Side-chain swaps in a nanobody against an ANTAR domain protein

The target was an ANTAR domain-containing protein from Rhodococcus spelaei.

Target sequence: MNVFGYTDHGFGEVEEAMLELYTTAATGAIRSARRYRRAVAVIEQLRRALESRAVIDQAEGVIMAARGVDAAGAFVVLVEQSQHQNVKVRELAERIVGEMNSGDGRPLPETTSVSPRLS

Starting nanobody, numbered sequentially along the chain: EVQLAESGGGLVEPGGSLRLSCAASGRTDGIIINGWGRQAPGKQRELVATITSGGSTGYVDSVKGRFTISRDNAKNTVYLQMNSLKPEDTAVYYCNAVKQLSPESWTLSWGQGTQVTVSS

Predicted structure:
């Protein structure tokens, strides 16, 4: 039989199957994009947490040297100052480290909460 | 909510000893008891002793050699053994703990305090 009529019997079903395939692929791509964006958001949160830890450790070192306290005492000072100033610990730590890096040499703010050296 | 409970304070003669305890109760996940502070009448609160979760300790010079801080992780309790007490040690003693609220913020809690009076 010649190629006569090829298109009539298959096209509606083929077109429906291709539309279903495109719809399924588009849905999968949307789900994959959502998973990717969630994964990126988690990575960004982890990166921020690691950066917060690093700058907080640096600020503790500054407080240890300035106040003569150990690391546990320095963290208490940092958290207490954070509460007194109503700023997040990371933000206060960034300020302390930034002031040291600027070469201003300004001493840490005195606080009524924690004062003597620990050894 | 977390609650810190100090106990073991009292009246003692110079040269005597007391043992303070600090226990955390309530919602204790993420709570680390870091140590002790004290506040004498008319003075600012000062740190006295610290202890890390790993057991490393720190003391102010005025109590070094006389006070010993320790931790019992099984009881979630921190102790302050105070020996050779002096009238200058008279104060309200508070334990402290920190809790992480987010990767960027913590809160510091002090207990209600226990009175230590060193007097003849």
């Amino acid at each position: 039989m010649n190629v006569f009529g090829y298109t009539d019997h298959g096209f509606g079903e083929v077109e429906e199957a291709m539309l279903e395939l495109y719809t399924t692929a588009a849905t999968g791509a949307i789900r994959s994009a959502r998973r990717y964006r969630r994964a990126v958001a988690v990575i960004e949160q982890l990166r921020r947490a690691l950066e917060s830890r690093a700058v907080i450790d640096q600020a503790e070192g500054v407080i240890m040297a300035a106040r003569g306290v150990d690391a546990a005492g320095a963290f208490v000072v940092l958290v207490e100052q954070s509460q007194h100033q109503n700023v997040k610990v990371r933000e206060l730590a960034e300020r302390i480290v930034g002031e040291m890096n600027s070469g201003d040499g300004r001493p840490l703010p005195e606080t009524t909460s924690v004062s003597p050296r620990l050894s | 909510e977390v609650q810190l409970a100090e106990s073991g304070g009292g009246l003692v003669e110079p040269g005597g000893s007391l043992r303070l305890s600090c226990a955390a109760s309530g919602r204790t996940d993420g709570i680390i008891i870091n140590g002790w502070g004290r506040q004498a009448p008319g003075k600012q609160r000062e740190l006295v002793a610290t202890i890390t979760s790993g057991g490393s300790t720190g003391y102010v010079d005025s109590v070094k050699g006389r006070f010993t801080i320790s931790r019992d992780n099984a009881k979630n309790t921190v102790y302050l053994q105070m020996n050779s007490l002096k009238p200058e040690d008279t104060a309200v003693y508070y334990c402290n703990a920190v809790k992480q609220l987010s990767p960027e913020s913590w809160t510091l809690s002090w207990g209600q305090g226990t009175q230590v009076t060193v007097s003849s």

All structures and binding effects described here came from computation rather than measurement.

1. The first candidate carried two swaps in the binder's CDR3 loop, Glu104Tyr and Thr107Tyr. The starting design, as the initial incumbent, could not be placed reliably on the target, so none of its residues had assignable contacts. Predicted affinity was lower with the two tyrosines. Aromatic rings often anchor antibody interfaces, but these left the placement unresolved.

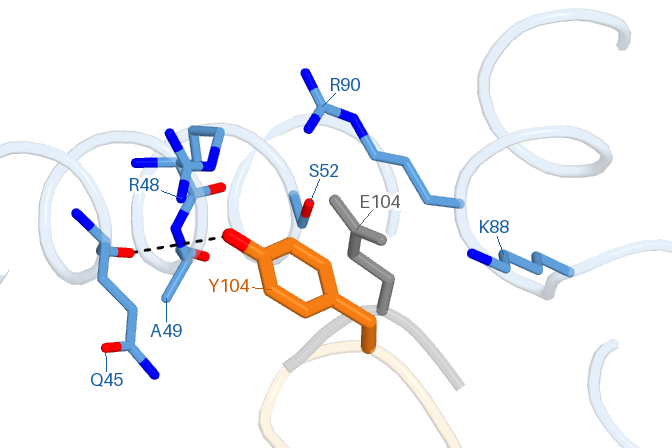
Glu104Tyr is shown with target Gln45, Arg48, Ala49, Ser52, Lys88 and Arg90, with the old side chain in gray, the new one in orange and the target residues in blue. Only one of the repeated predictions is pictured each time, with dashes for its possible hydrogen bonds; only those that persist from model to model count as bonds in the text.

2. Val98Pro and Glu104Asp restricted the CDR3 backbone at one point and shortened an acidic side chain at another. The pair was predicted to impair binding. No dependable binding geometry emerged, and the effects of the two swaps could not be separated.

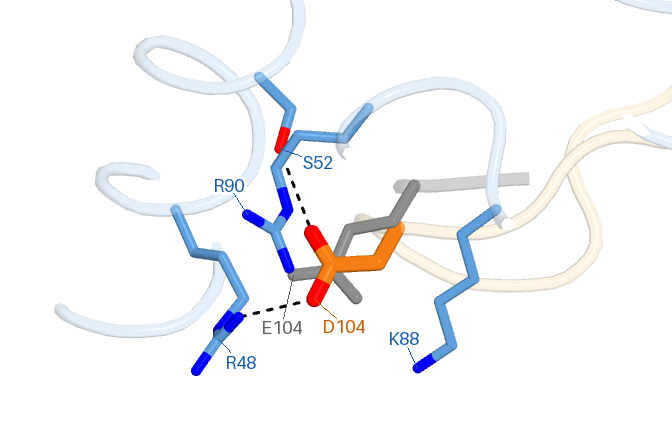
Glu104Asp is shown with target Arg48, Ser52, Lys88 and Arg90.

3. Leu108Phe exchanged a branched CDR3 side chain, with no known partner, for an aromatic one. This candidate was predicted to bind more weakly. Its position on the target stayed uncertain, so a larger hydrophobic group here was apparently not enough to establish an interface.

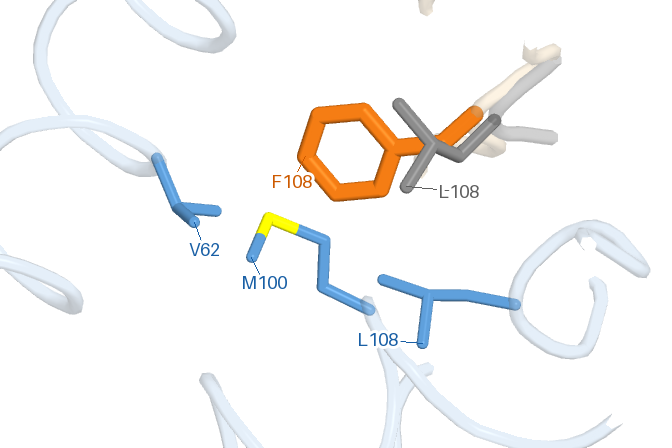
Leu108Phe is shown with the target's Val62, Met100 and Leu108, with the old binder overlaid on the new pose.

4. Glu104Gln removed a negative charge from CDR3 while preserving the side chain's size. The predicted effect was negative. There were no trustworthy contacts, before or after, to explain why.

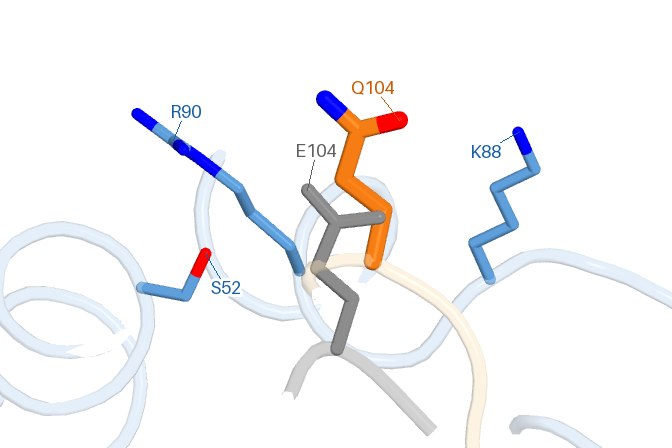
Glu104Gln is shown with target Ser52, Lys88 and Arg90.

5. Thr50Gly removed a side chain from CDR2, while Leu108Trp put a bulky ring system into CDR3. Together they were expected to hurt binding. The nanobody again lacked a settled site, leaving the cause open.

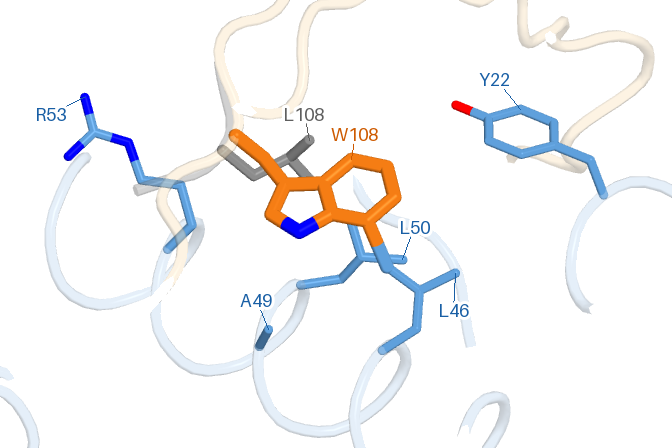
Leu108Trp is shown with target Tyr22, Leu46, Ala49, Leu50 and Arg53, with the old binder overlaid on the new pose.

6. Thr50Leu made a CDR2 position more hydrophobic, and Val98Glu gave a hydrophobic CDR3 position a charge. Predicted affinity was lower than the incumbent's. The modelled complex was too uncertain to implicate either swap.

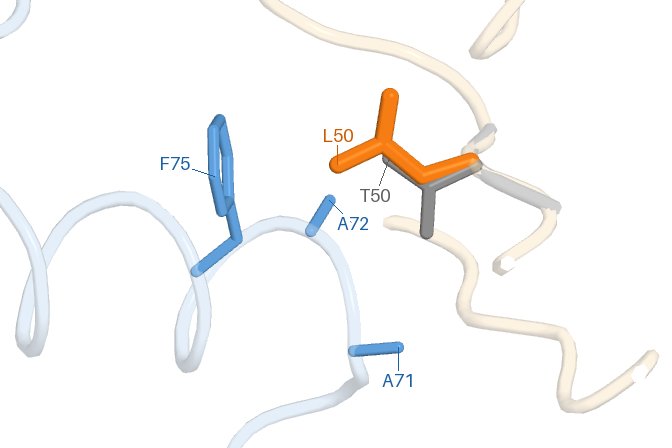
Thr50Leu is shown with target Ala71, Ala72 and Phe75, with the old binder overlaid on the new pose.

7. Thr57Ser in CDR2 was paired with Pro103Phe in CDR3, both at positions without established contacts. Predicted binding was about the same, and the incumbent stayed. This time contacts could be assigned: binder Ser57 grazed target Asp70, and binder Phe103 lay against target Gln45 and Ala49. The ring may have offered a surface to dock with, but the arrangement brought no clear advantage.

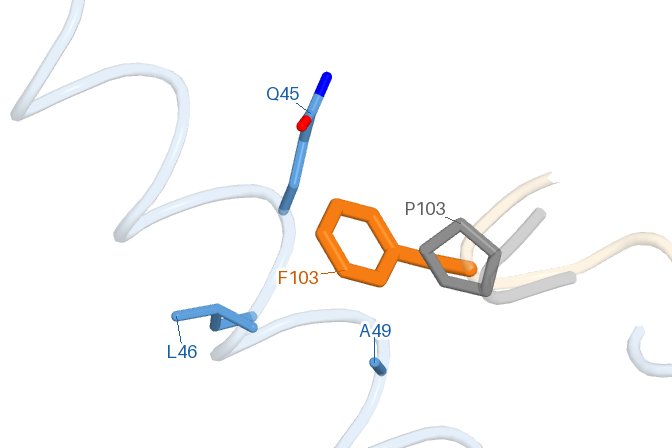
Pro103Phe is shown with target Gln45, Leu46 and Ala49.

8. Gly58Glu added an acidic side chain where CDR2 had none. The candidate was predicted to bind more weakly. It had no reliable contacts to interpret, although glycine's small size or backbone freedom may have mattered.

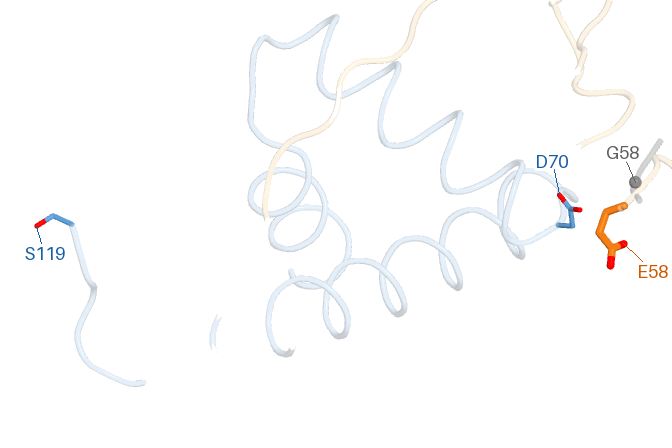
Gly58Glu is shown with target Asp70 and Ser119.

9. Ser102Gly and Glu104Asp trimmed two polar residues in CDR3. The predicted effect on binding was negative. Glycine can loosen a loop, but without a well-defined complex that explanation remained a guess.

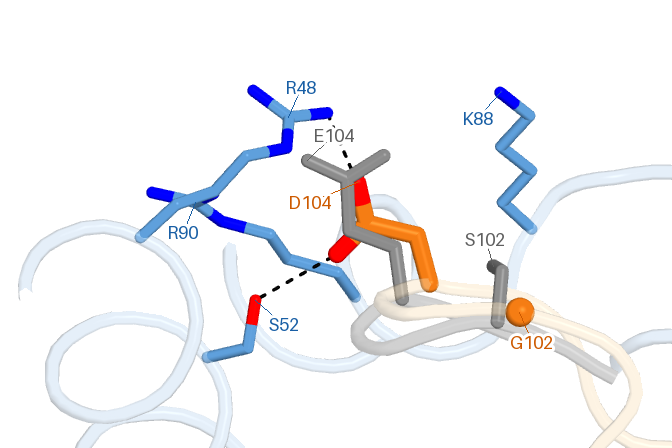
Ser102Gly and Glu104Asp are shown with target Arg48, Ser52, Lys88 and Arg90.

10. Val98Lys replaced a compact hydrophobic CDR3 residue with a long, positively charged one. The swap was expected to hurt binding. Its partners could not be identified, but lysine, glutamate and proline had now all appeared here in poorer candidates. That suggested a preference for valine, though only lysine had been tried alone.

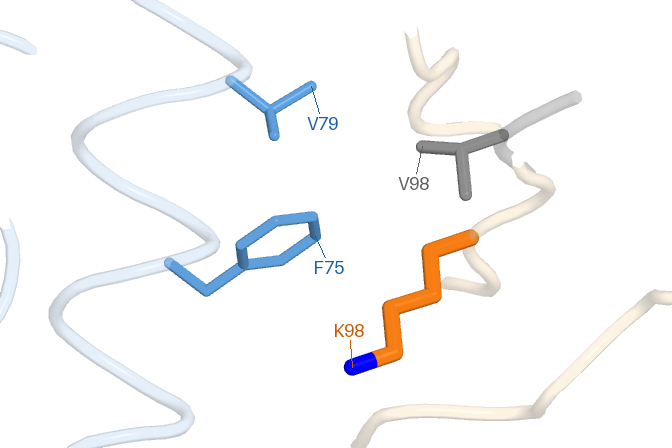
Val98Lys is shown with target Phe75 and Val79.

11. Leu108Arg introduced a positive charge at another hydrophobic CDR3 position. It was predicted to impair binding, so the starting design remained the incumbent. The docking was again too doubtful to supply a reason.

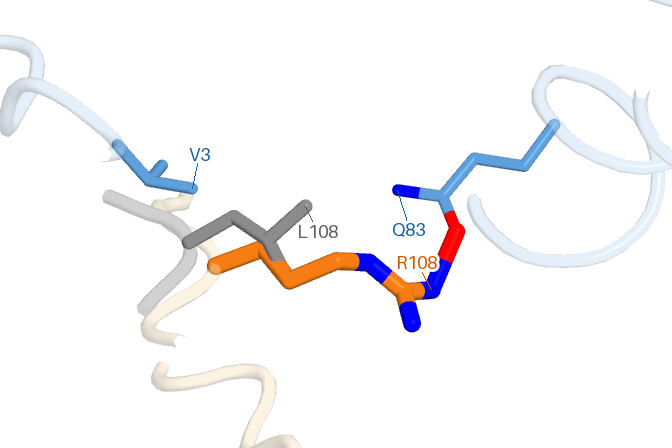
Leu108Arg is shown with target Val3 and Gln83, with the old binder overlaid on the new pose.

12. Asn96Leu replaced a polar amide at the start of CDR3 with a hydrocarbon side chain, and Leu108Phe added a ring near the loop's other end. Neither old residue had a defined partner. Predicted affinity was far higher, and this candidate became the incumbent with both swaps. Binder Leu96 rested on target Val76. Binder Phe108 covered target Val76, Val79 and Glu80, while its backbone formed a hydrogen bond with target Gln83. Since Leu108Phe alone had been unfavorable in candidate 3, the gain pointed to Asn96Leu. Leucine is close to asparagine in size, and it probably allowed CDR3 to cover a hydrophobic helix face without burying a polar group.

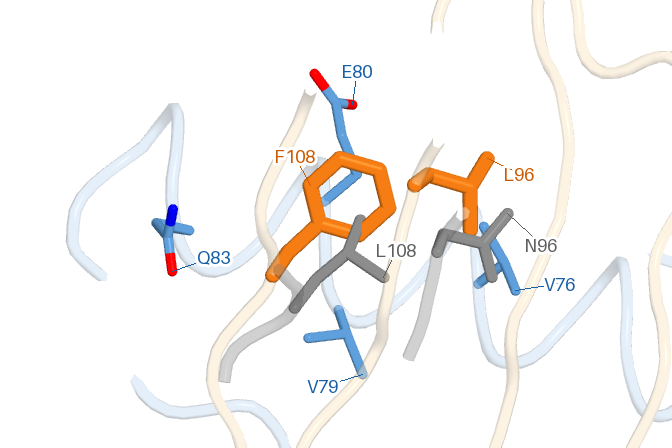
Asn96Leu and Leu108Phe are shown with target Val76, Val79, Glu80 and Gln83.

13. Glu104Asp shortened a CDR3 glutamate that, in the new incumbent, leaned against target Ser52 and hydrogen-bonded to it. Predicted binding was essentially unchanged, and the swap was not kept. The aspartate made no consistent contact with the target, presumably for lack of reach. The link to target Ser52 therefore seemed to contribute little.

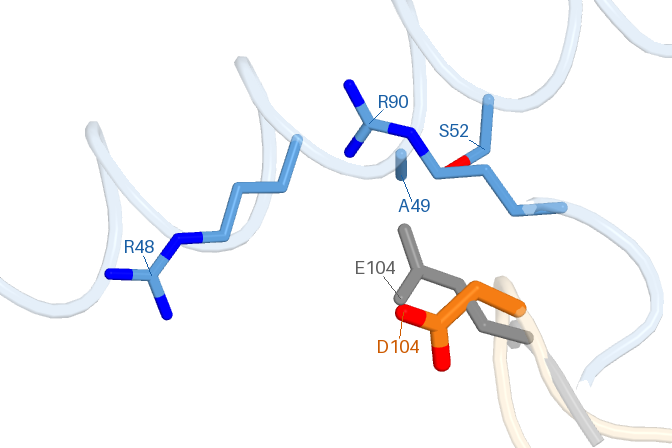
Glu104Asp is shown with target Arg48, Ala49, Ser52 and Arg90.

14. Phe108Leu restored the original CDR3 residue in place of the ring that touched target Val76, Val79 and Glu80. The candidate was predicted to bind more tightly and became the incumbent. Binder Leu108 still met target Val76 and Glu80 and kept the backbone hydrogen bond to target Gln83, although both it and binder Val98 lost contact with target Val79. In the binder's framework, Arg45 gained a salt bridge with target Glu80, and Leu47 settled against target Val76. Binder Thr107 also gained a hydrogen bond to target Gln83. The smaller side chain likely let the nanobody seat itself better along the helix.

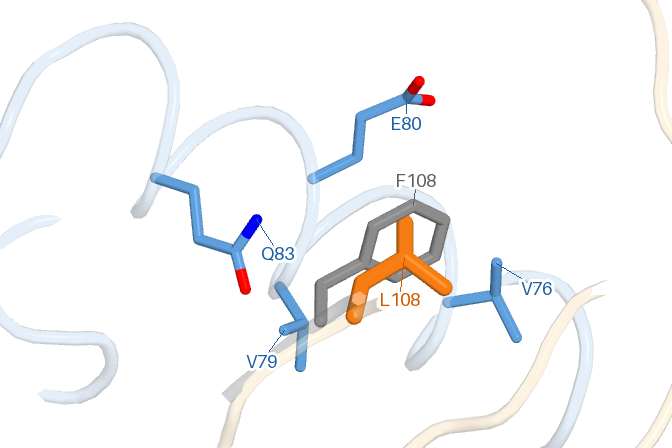
Phe108Leu is shown with target Val76, Val79, Glu80 and Gln83.

15. Glu104Val put a short hydrophobic residue in place of the CDR3 glutamate hydrogen-bonded to target Ser52. The predicted effect was neutral, leaving the incumbent in place. The valine touched target Ala49 instead, so one minor contact had apparently been traded for another.

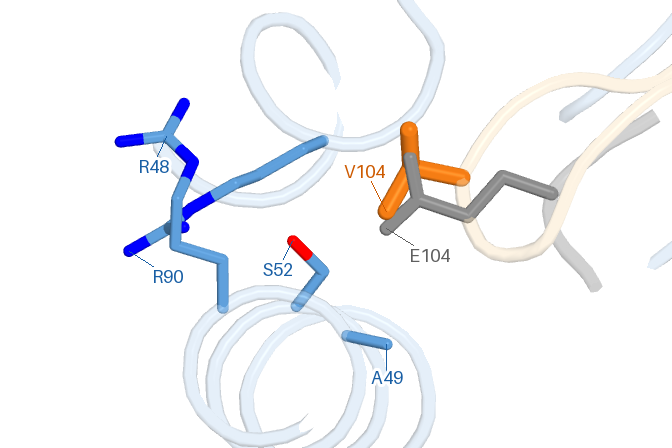
Glu104Val is shown with target Arg48, Ala49, Ser52 and Arg90.

16. Gly58Leu enlarged a CDR2 residue that only brushed target Asp70. Predicted affinity was much lower. The leucine pressed against that aspartate and the nanobody shifted. Binder Glu104 gained packing against target Ser52, but binder Arg45, Val98 and Thr107 lost their respective interactions with target Glu80, Val76 and Gln83. Because glutamate had also been unfavorable here, the simplest inference was that this position had little room for a large side chain, whether charged or hydrophobic.

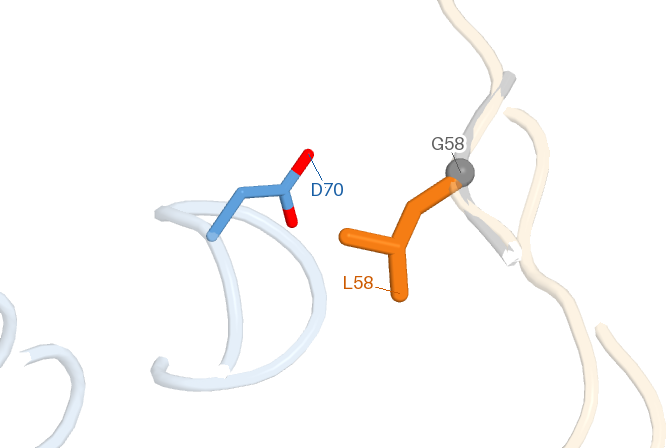
Gly58Leu is shown with target Asp70, with the old binder overlaid on the new pose.

17. Glu104Met exchanged the CDR3 hydrogen-bond partner of target Ser52 for a flexible, nonpolar residue. Predicted affinity held roughly level, and the incumbent was retained. The methionine lay against the same serine, and the nanobody moved so that its Leu47 reached target Leu118 while its Val98 left target Val76. Once again the hydrogen bond appeared dispensable, perhaps because it lay at the interface's edge, where water competes for polar groups.

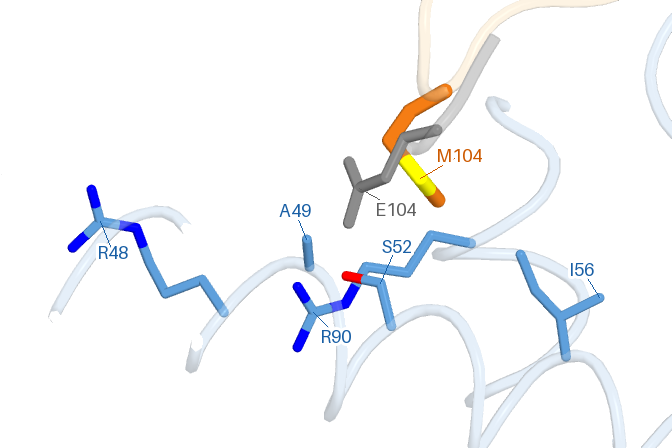
Glu104Met is shown with target Arg48, Ala49, Ser52, Ile56 and Arg90.

18. Ile32Phe changed a CDR1 residue in faint contact with target Phe75, and Leu96Met changed the CDR3 residue resting on target Val76. The combination was predicted to impair binding severely. Binder Phe32 now packed against target Phe75, binder Met96 still met target Val76, and binder Glu104 added packing against target Ser52. However, binder Leu47 and Val98 both came away from target Val76, and the salt bridge from binder Arg45 to target Glu80 broke. The wider ring or the longer methionine may have held neighboring residues off the helix, but neither swap was tested alone.

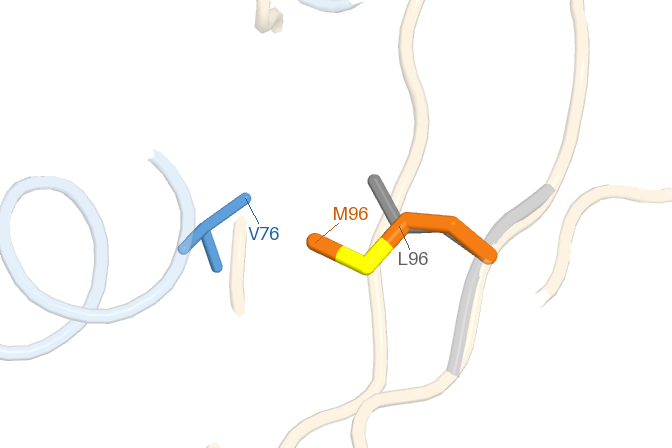
Leu96Met is shown with target Val76, with the old binder overlaid on the new pose.

19. Val98Thr and Leu108Tyr each brought a hydroxyl group into CDR3. The valine had contacted target Phe75 and Val76, and the leucine target Val76 and Glu80, with a backbone hydrogen bond to target Gln83. This candidate was predicted to bind far more weakly. The nanobody docked differently, with its Thr98 on target Ala65 and its Tyr108 on target Val62 and Met100. Added polarity, added bulk or both probably suited the former hydrophobic site poorly, although the share of each swap was unknown.

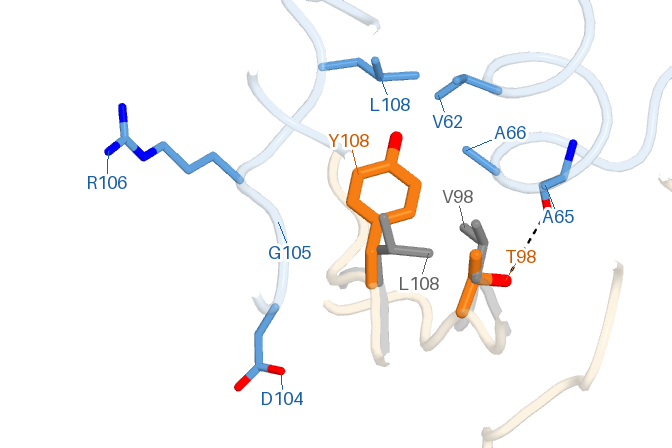
Val98Thr and Leu108Tyr are shown with target residues including Val62, Ala65 and Ala66, with the old binder overlaid on the new pose.

The best design overall was candidate 14, which differed from the start only by Asn96Leu. Its predicted binding was far better than the starting design's, and its interface was modelled with moderate confidence.

Final nanobody: EVQLAESGGGLVEPGGSLRLSCAASGRTDGIIINGWGRQAPGKQRELVATITSGGSTGYVDSVKGRFTISRDNAKNTVYLQMNSLKPEDTAVYYCLAVKQLSPESWTLSWGQGTQVTVSS

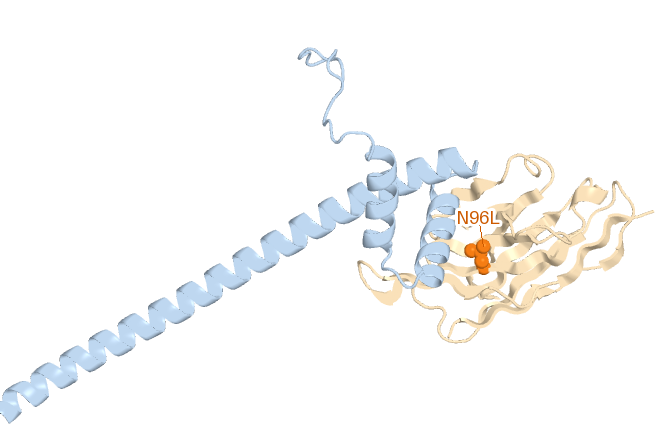
The whole final complex is shown with the target in pale blue, the binder in pale orange and the Asn96Leu side chain as orange spheres.

Against this target, the predictions favored a close-fitting hydrophobic surface over the helix bearing target Phe75, Val76 and Val79. The decisive choice was leucine in place of asparagine at binder position 96. It joined binder Ile33, Leu47, Val98 and Leu108 around target Val76, while binder Trp106 spanned target Ile56, Phe75, Val79 and Val89. Polar interactions bordered this patch: target Glu80 formed a salt bridge with binder Arg45 and a hydrogen bond with binder Trp110, and target Gln83 hydrogen-bonded to binder Thr107 and the backbone of binder Leu108. Binder positions 33, 45, 47, 106 and 110 were never varied, so the case for their side chains rested on modelled contacts alone.

Once the binder carried Leu96, its position 104 was tolerant, accepting aspartate, valine or methionine with little predicted change. Elsewhere in the binder, the predictions disfavored a large side chain at 58, a positive charge at 98 or 108, and an aromatic ring in place of leucine at 108. They also went strongly against Ile32Phe with Leu96Met, and Val98Thr with Leu108Tyr. They favored keeping glycine at 58 and branched aliphatic residues at 96, 98 and 108, apparently large enough to cover target Val76 yet small enough to let the surrounding polar contacts form.